Engineer: The target is the very short patch repair endonuclease from Actinomycetes.

Target sequence: MARARRADTAPELALRRILHAHRLRYRVGYPVPGAPRRSIDIAFTRARLAIFIDGCYWHGCPQHSTAPKNNAGWWQDKFAANAARDADTNRLLVEKGWTVMRVWEHENPDTVASRVLAALHG

Starting minibinder sequence: QRRVDLDRVVRRIKELFPEKFGKLSDKTMEGAFSHVAMHVGVTNNQVFENERNARDVAREFAELFGMSAEDERRLLELLREEREKYLAQ

In silico complex, binder last:
């Protein structure tokens, strides 16, 4: 019964609106083959293209500069745990013939959409 | 087969930039480095398999952590030194 973590975040919705405007068909929260409790944020199942929109809780993102006070260890532990899970997810997808595209949530959604269109059409 | 010594790489990064990364644990730095590699589209080993991957990772890492162009160059030189060790295996 677990929902996709980060589903319907503002950055995800912004990208989806642009993809929809280009009449692209995709699935949201599509289960990862081999780990069905994990999900792909945006999946193009025919093309086997998996897009993940990763949080940028690091201090290099101006829009997220208000991290919890005195909690640098919490951010550090979150990055370490996320990296191991994400690497495993990438491995599972690649083994099944998927291409994985990871983008940061702070990236310009028009730029990301252009990368997606290029990956889909060559 | 070749394997990067990721522990050494991240310790060297922390030594090179102690003001920026000295407070982060080695484990956190390994996770951050691995996440950057994944965003470039490569595994940790692949970072060191060719020069372009090392350059792309240095740039992405520098952008993520708000590093200057000079610090990006210093990071790339560190990765190049580690690439030499990787290739020598």
């Amino acid at each position: 019964m677990a929902r996709a973590r980060r589903a319907d975040t503002a950055p995800e919705l912004a990208l989806r609106r642009i993809l929809h405007a280009h009449r692209l068909r995709y699935r949201v929260g599509y289960p990862v083959p081999g780990a069905p409790r994990r999900s792909i944020d945006i999946a193009f199942t025919r093309a086997r293209l998996a897009i993940f929109i990763d949080g940028c809780y690091w201090h290099g993102c101006p829009q997220h500069s208000t991290a919890p006070k005195n909690n640098a260890g919490w951010w550090q532990d979150k990055f370490a745990a996320n990296a191991a899970r994400d690497a495993d997810t990438n491995r599972l997808l690649v083994e099944k013939g998927w291409t994985v595209m990871r983008v940061w949530e702070h990236e310009n959604p028009d730029t990301v959409a252009s990368r997606v269109l290029a990956a889909l059409h060559g | 087969q070749r394997r990067v010594d990721l522990d050494r790489v991240v310790r060297r990064i922390k030594e090179l930039f102690p003001e920026k990364f000295g407070k982060l644990s080695d484990k956190t730095m390994e996770g951050a480095f691995s996440h950057v590699a994944m965003h470039v589209g490569v595994t940790n080993n692949q970072v060191f398999e060719n020069e372009r991957n090392a350059r792309d990772v240095a740039r992405e890492f520098a952008e993520l952590f708000g590093m200057s162009a000079e610090d990006e160059r210093r990071l790339l030189e560190l990765l190049r030194e580690e690439r030499e060790k990787y290739l020598a295996q």

Analyst: All structures and binding effects discussed here are computed rather than measured.

Engineer: What does Leu64Phe do, in the binder's fourth helix?

Analyst: It gives a far poorer predicted binder. Leu64 rests against the target's Trp104, and with phenylalanine the binder cannot be placed reliably. Both side chains are hydrophobic, so the ring's size or shape may be the problem.

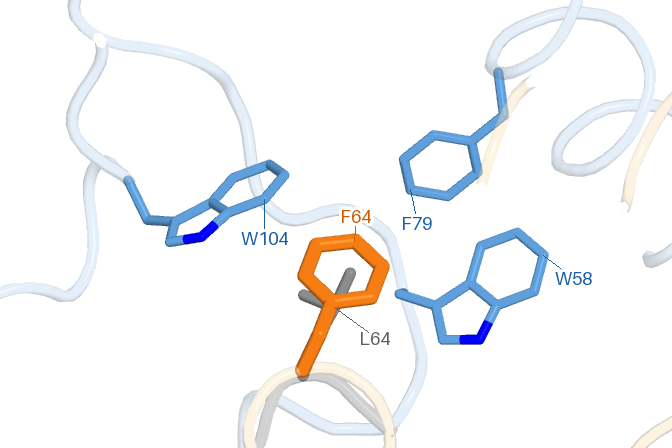
Leu64Phe beside target Trp58, Phe79 and Trp104, with the old side chain gray, the new one orange and target residues blue. Dashes in these pictures mark polar contacts in a single prediction; a bond that most other predictions lack is treated as absent in the text.

Engineer: And Leu64Tyr at the same position?

Analyst: That is also predicted to be severely damaging, and the binding mode is uncertain. Adding a hydroxyl does not rescue the ring, which suggests that leucine's compact, branched shape suits the space beside target Trp104.

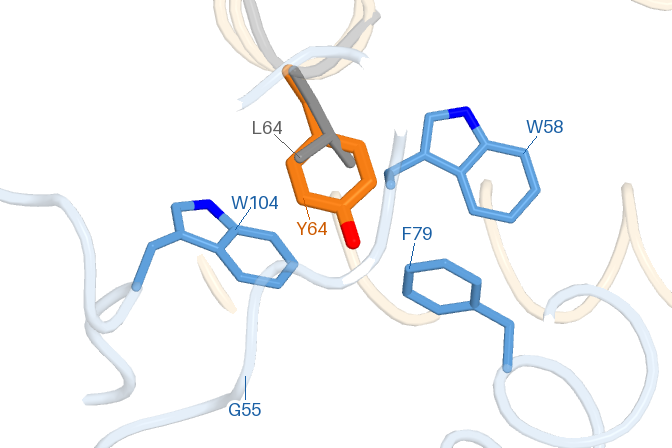
Leu64Tyr with target Gly55, Trp58, Phe79 and Trp104.

Engineer: What about Thr28Phe, in the second helix?

Analyst: The modelled interface improves, and this mutant becomes the parent. Threonine touches target Gln76 and hydrogen-bonds to its backbone. Phenylalanine gives up that bond but lies against target Trp58, Trp75 and Phe79 as well as Gln76. Covering this aromatic patch probably outweighs the lost bond. Elsewhere, binder His35 gains contact with target Asp54, while binder His39 loses its hydrogen bond to target Trp104.

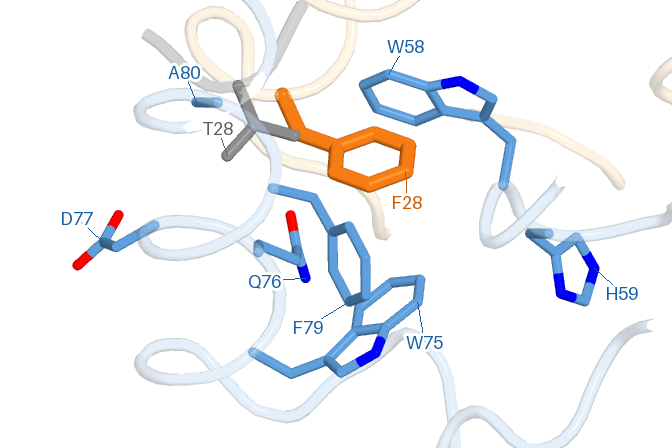
Thr28Phe among target Trp58, Trp75, Gln76 and Phe79.

Engineer: How does the loop substitution Ser25Ala fare with Leu64Met?

Analyst: The mutant is a much poorer predicted binder, with no dependable pose. In the parent, Ser25 hydrogen-bonds to target Gln76 through both backbone and side chain, and Leu64 sits against target Cys56 and Trp104. Alanine lacks the hydroxyl and methionine is more flexible than leucine, so either could be responsible.

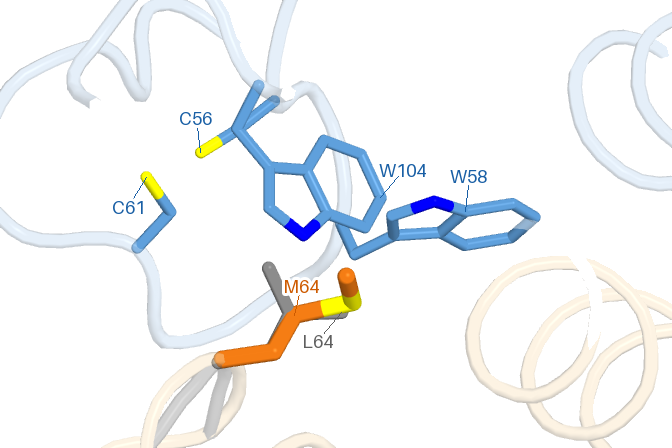
Leu64Met near target Cys56, Trp58, Cys61 and Trp104.

Engineer: What happens with Lys23Thr, also in a binder loop?

Analyst: It is predicted to be highly damaging, leaving the binder's placement unresolved. Lys23 only grazes target Asn71 and Gln76, so its contacts do not explain the loss.

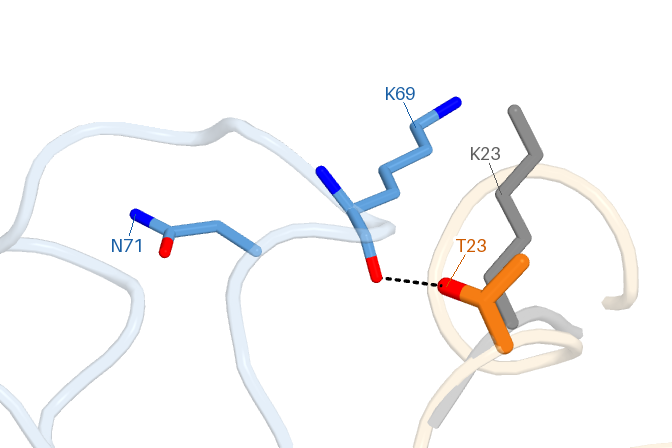
Lys23Thr near target Lys69 and Asn71.

Engineer: And Phe28Ile together with Phe65Tyr, in the fourth helix?

Analyst: The modelled interface deteriorates sharply, and no trustworthy complex emerges. Isoleucine may cover the target's aromatic patch less well than Phe28. Tyrosine adds a hydroxyl where binder Phe65 meets target Trp58 and His59. The two effects cannot be separated.

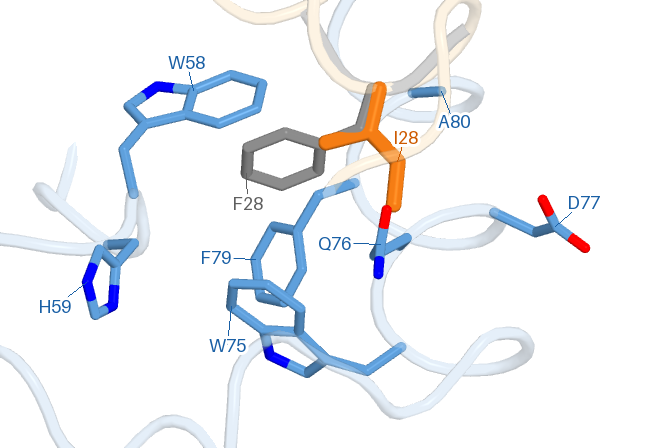
Phe28Ile with target Trp58, Trp75, Gln76 and Phe79.

Engineer: What does Met38Tyr do in the second helix?

Analyst: It makes a far poorer predicted binder, whose position is unclear. Methionine lies along target Asp86, Ala87, Asn90 and Arg102. Its flexible chain can presumably follow that surface in a way a rigid ring cannot.

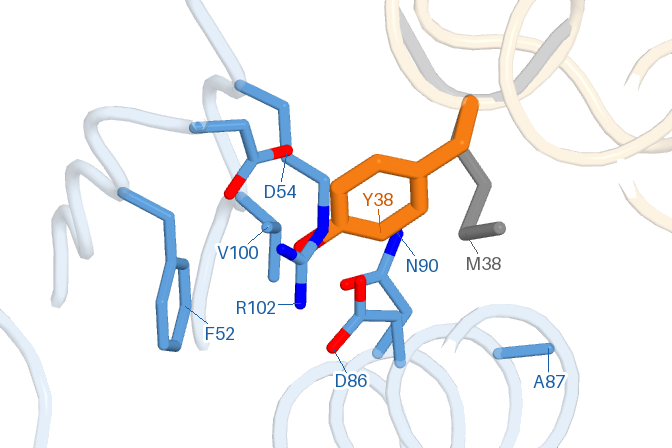
Met38Tyr beside target Asp86, Ala87, Asn90 and Arg102.

Engineer: How about His39Gln, next door?

Analyst: The substitution is predicted to be very damaging, with no convincing bound arrangement. The parent's His39 nestles against target Asp54, Arg102, Val103 and Trp104, hydrogen-bonding to Asp54 and the Arg102 backbone. Glutamine can also form hydrogen bonds, so the flat ring and the spacing of its nitrogens seem to matter.

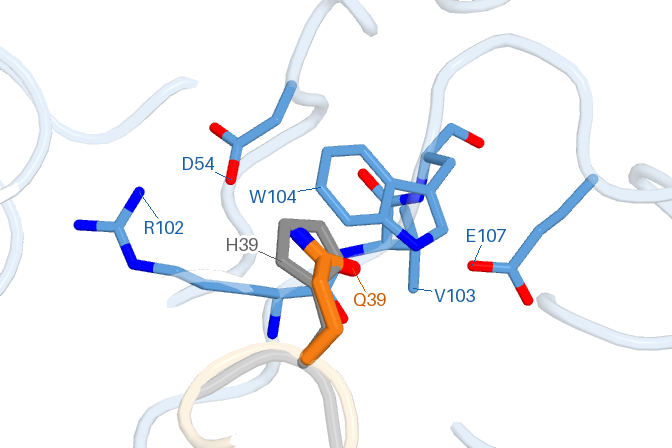
His39Gln with target Asp54, Arg102, Val103 and Trp104.

Engineer: What comes of Glu60Gln with Phe65His, both in the fourth helix?

Analyst: This is a far better predicted binder, and both substitutions pass into the parent. Gln60 keeps glutamate's hydrogen bond to target Trp104 while dropping the charge. His65 loses contact with target His59 but stays against Trp58 and adds a hydrogen bond to Tyr57. Binder Phe28 and Ala32 now reach that tyrosine too, and binder His39 regains its bond to target Trp104. A ring that both packs and bonds plausibly helps, though this mutant isolates neither substitution.

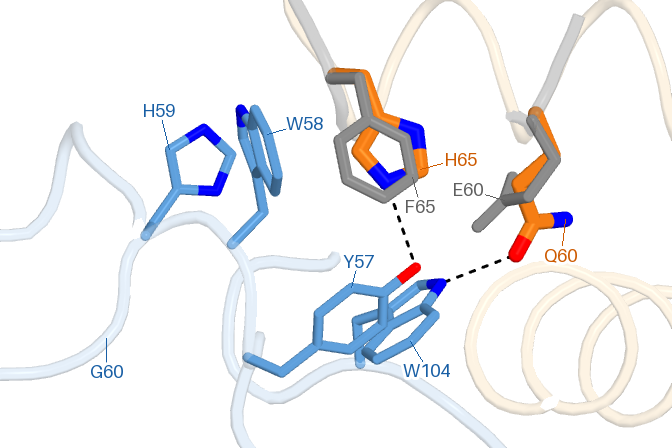
Glu60Gln and Phe65His with target Tyr57, Trp58, His59 and Trp104.

Engineer: And Asn50Ser, in a binder loop?

Analyst: It is predicted to be tolerated, with essentially no change, so the parent keeps Asn50. Neither side chain makes lasting contact with the target.

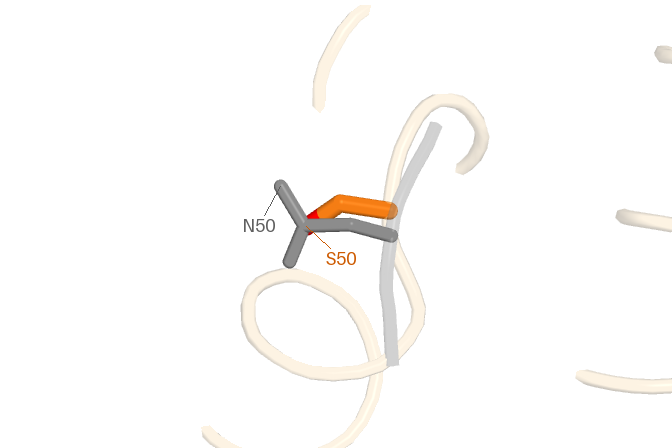
Asn50Ser, with no target residue close enough to draw.

Engineer: What about the loop substitution Lys20Asp with His39Trp?

Analyst: Together they are predicted to be strongly damaging, and the pose becomes unreliable. Tryptophan is probably too large to reproduce histidine's bonds to target Asp54, Arg102 and Trp104. Binder Lys20 only brushes target Trp58, but reversing its charge could contribute.

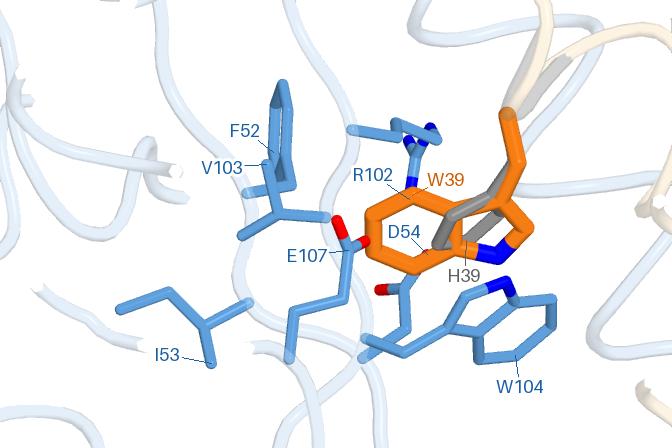
His39Trp among target Asp54, Arg102, Val103 and Trp104.

Engineer: How does His35Lys, in the second helix, fare with the reversion His65Phe?

Analyst: The mutant is about as good a predicted binder as the parent, which stays. His35 hydrogen-bonds to target Asp86, whereas lysine forms salt bridges with both Asp54 and Asp86, albeit near the target's positive Arg102. Phe65 loses the bond to target Tyr57 and only skims Trp58, and binder Phe28 and Ala32 lose their contacts with that tyrosine. A gain and a loss may be cancelling.

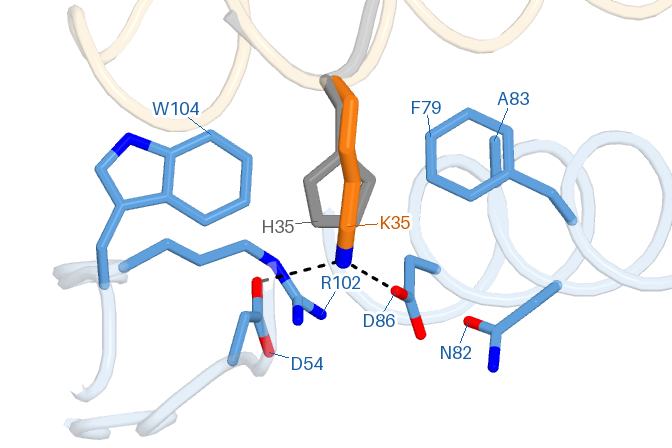
His35Lys near target Asp54, Asp86, Arg102 and Trp104.

Engineer: What follows from Leu24His, in a loop, with Phe28Gly?

Analyst: The modelled interface deteriorates greatly, and the binder shifts. Leu24 leans on target Trp58, but histidine meets Gln76 instead. Glycine has no side chain to cover target Tyr57, Trp58, Trp75 and Phe79, and it may also weaken the helix. Binder Phe21 leaves target Trp58 as well, so lost hydrophobic packing is a likely cause.

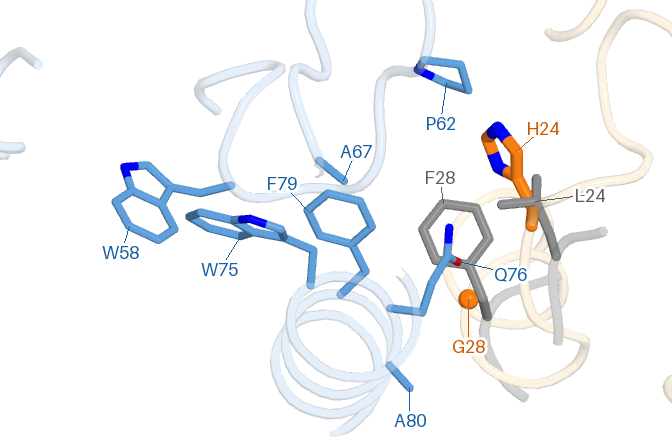
Leu24His and Phe28Gly with target Trp58, Trp75, Gln76 and Phe79.

Engineer: And His39Tyr with His65Tyr?

Analyst: A much poorer predicted binder results, without a credible pose. In the parent, both histidines hydrogen-bond to the target. Tyrosine keeps a ring but holds its polar group farther out, which probably mismatches at least one site.

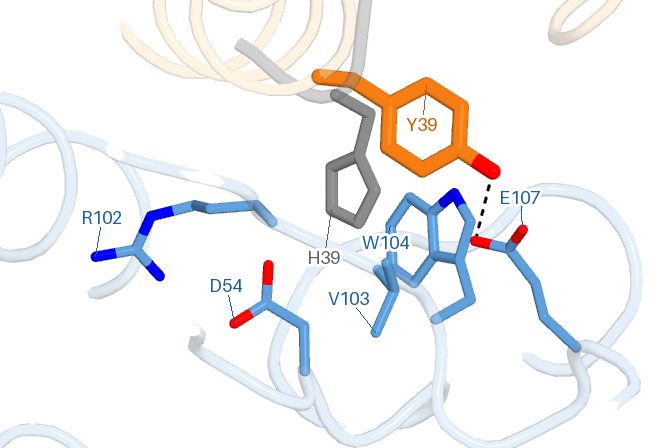
His39Tyr beside target Asp54, Arg102, Val103 and Trp104.

Engineer: What about Ala32Leu, in the second helix, with Leu64Arg?

Analyst: The pair is predicted to be severely damaging, and the complex is ill-defined. Ala32 sits against target Tyr57, where leucine may not fit. Arginine brings a long, charged chain to the largely nonpolar site that Leu64 occupies beside target Cys56, Tyr57 and Trp104. Either might be enough.

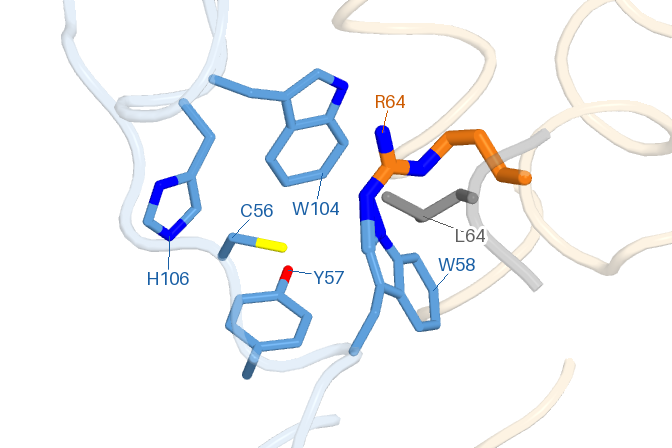
Leu64Arg near target Cys56, Tyr57, Trp58 and Trp104.

Engineer: How do Leu24Tyr and Phe28Met fare together?

Analyst: The modelled interface deteriorates badly. Tyr24 trades leucine's contact with target Trp58 for Gln76, Asp77 and Ala80, hydrogen-bonding to Asp77. Met28 leaves the aromatic patch for target Ala80 and Ala81. These new contacts apparently cannot compensate for uncovering the target's large rings.

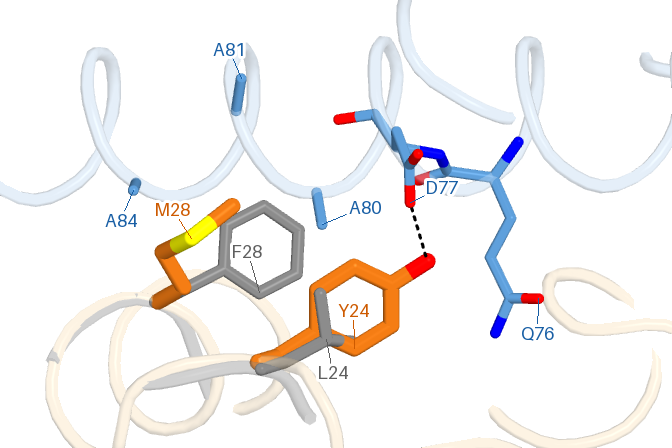
Leu24Tyr and Phe28Met with target Gln76, Asp77, Ala80 and Ala81.

Engineer: What does His35Lys do alongside Asn50Ser?

Analyst: The combination is predicted to be advantageous and becomes the parent. Lysine again replaces histidine's hydrogen bond with salt bridges to target Asp54 and Asp86, despite nearby Arg102, and its chain lies against Phe79, Ala83 and Trp104. Since Asn50Ser alone is neutral, lysine probably supplies the gain. That also suggests His65Phe masks its benefit in the earlier pairing.

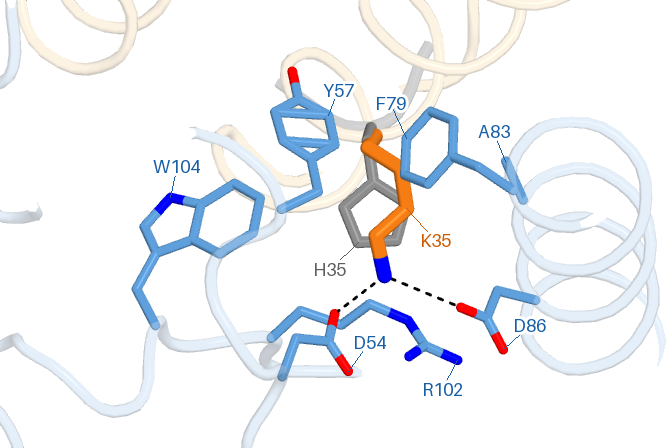
His35Lys among target Asp54, Phe79, Ala83, Asp86, Arg102 and Trp104.

Engineer: Which design is best overall?

Analyst: This latest parent, a far better predicted binder than the start. It carries Thr28Phe, His35Lys, Asn50Ser, Glu60Gln and Phe65His.

Final sequence: QRRVDLDRVVRRIKELFPEKFGKLSDKFMEGAFSKVAMHVGVTNNQVFESERNARDVARQFAELHGMSAEDERRLLELLREEREKYLAQ

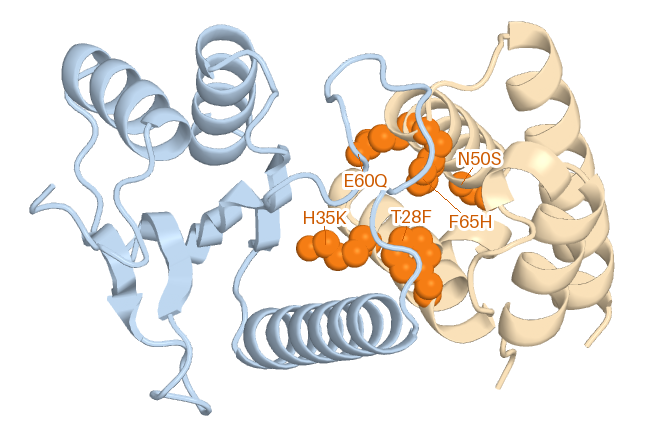
The final complex, with the target pale blue, the binder pale orange and side chains that differ from the start as orange spheres.

Engineer: So what does this target want from a binder?

Analyst: The predictions favor covering its aromatic residues. That means phenylalanine at binder position 28 against target Trp75 and Phe79, hydrophobic side chains at binder positions 21 and 24 against target Trp58, and leucine at 64 against target Tyr57 and Trp104.

They also favor well-placed polar groups: binder Lys35 between target Asp54 and Asp86, binder His39 bonding to target Asp54, Trp104 and the Arg102 backbone, and the binder's Gln60 and His65 bonding to target Trp104 and Tyr57, respectively. Flexible methionine suits binder position 38.

They disfavor phenylalanine or tyrosine at binder position 64, tyrosine at 38, glutamine at 39 and, for unclear reasons, threonine at 23. Paired substitutions give less certain warnings against larger rings at 39 or 65, extra bulk at 32 and losing the hydroxyl at 25. Above all, the predictions favor adding polar contacts while the target's aromatic surface stays covered.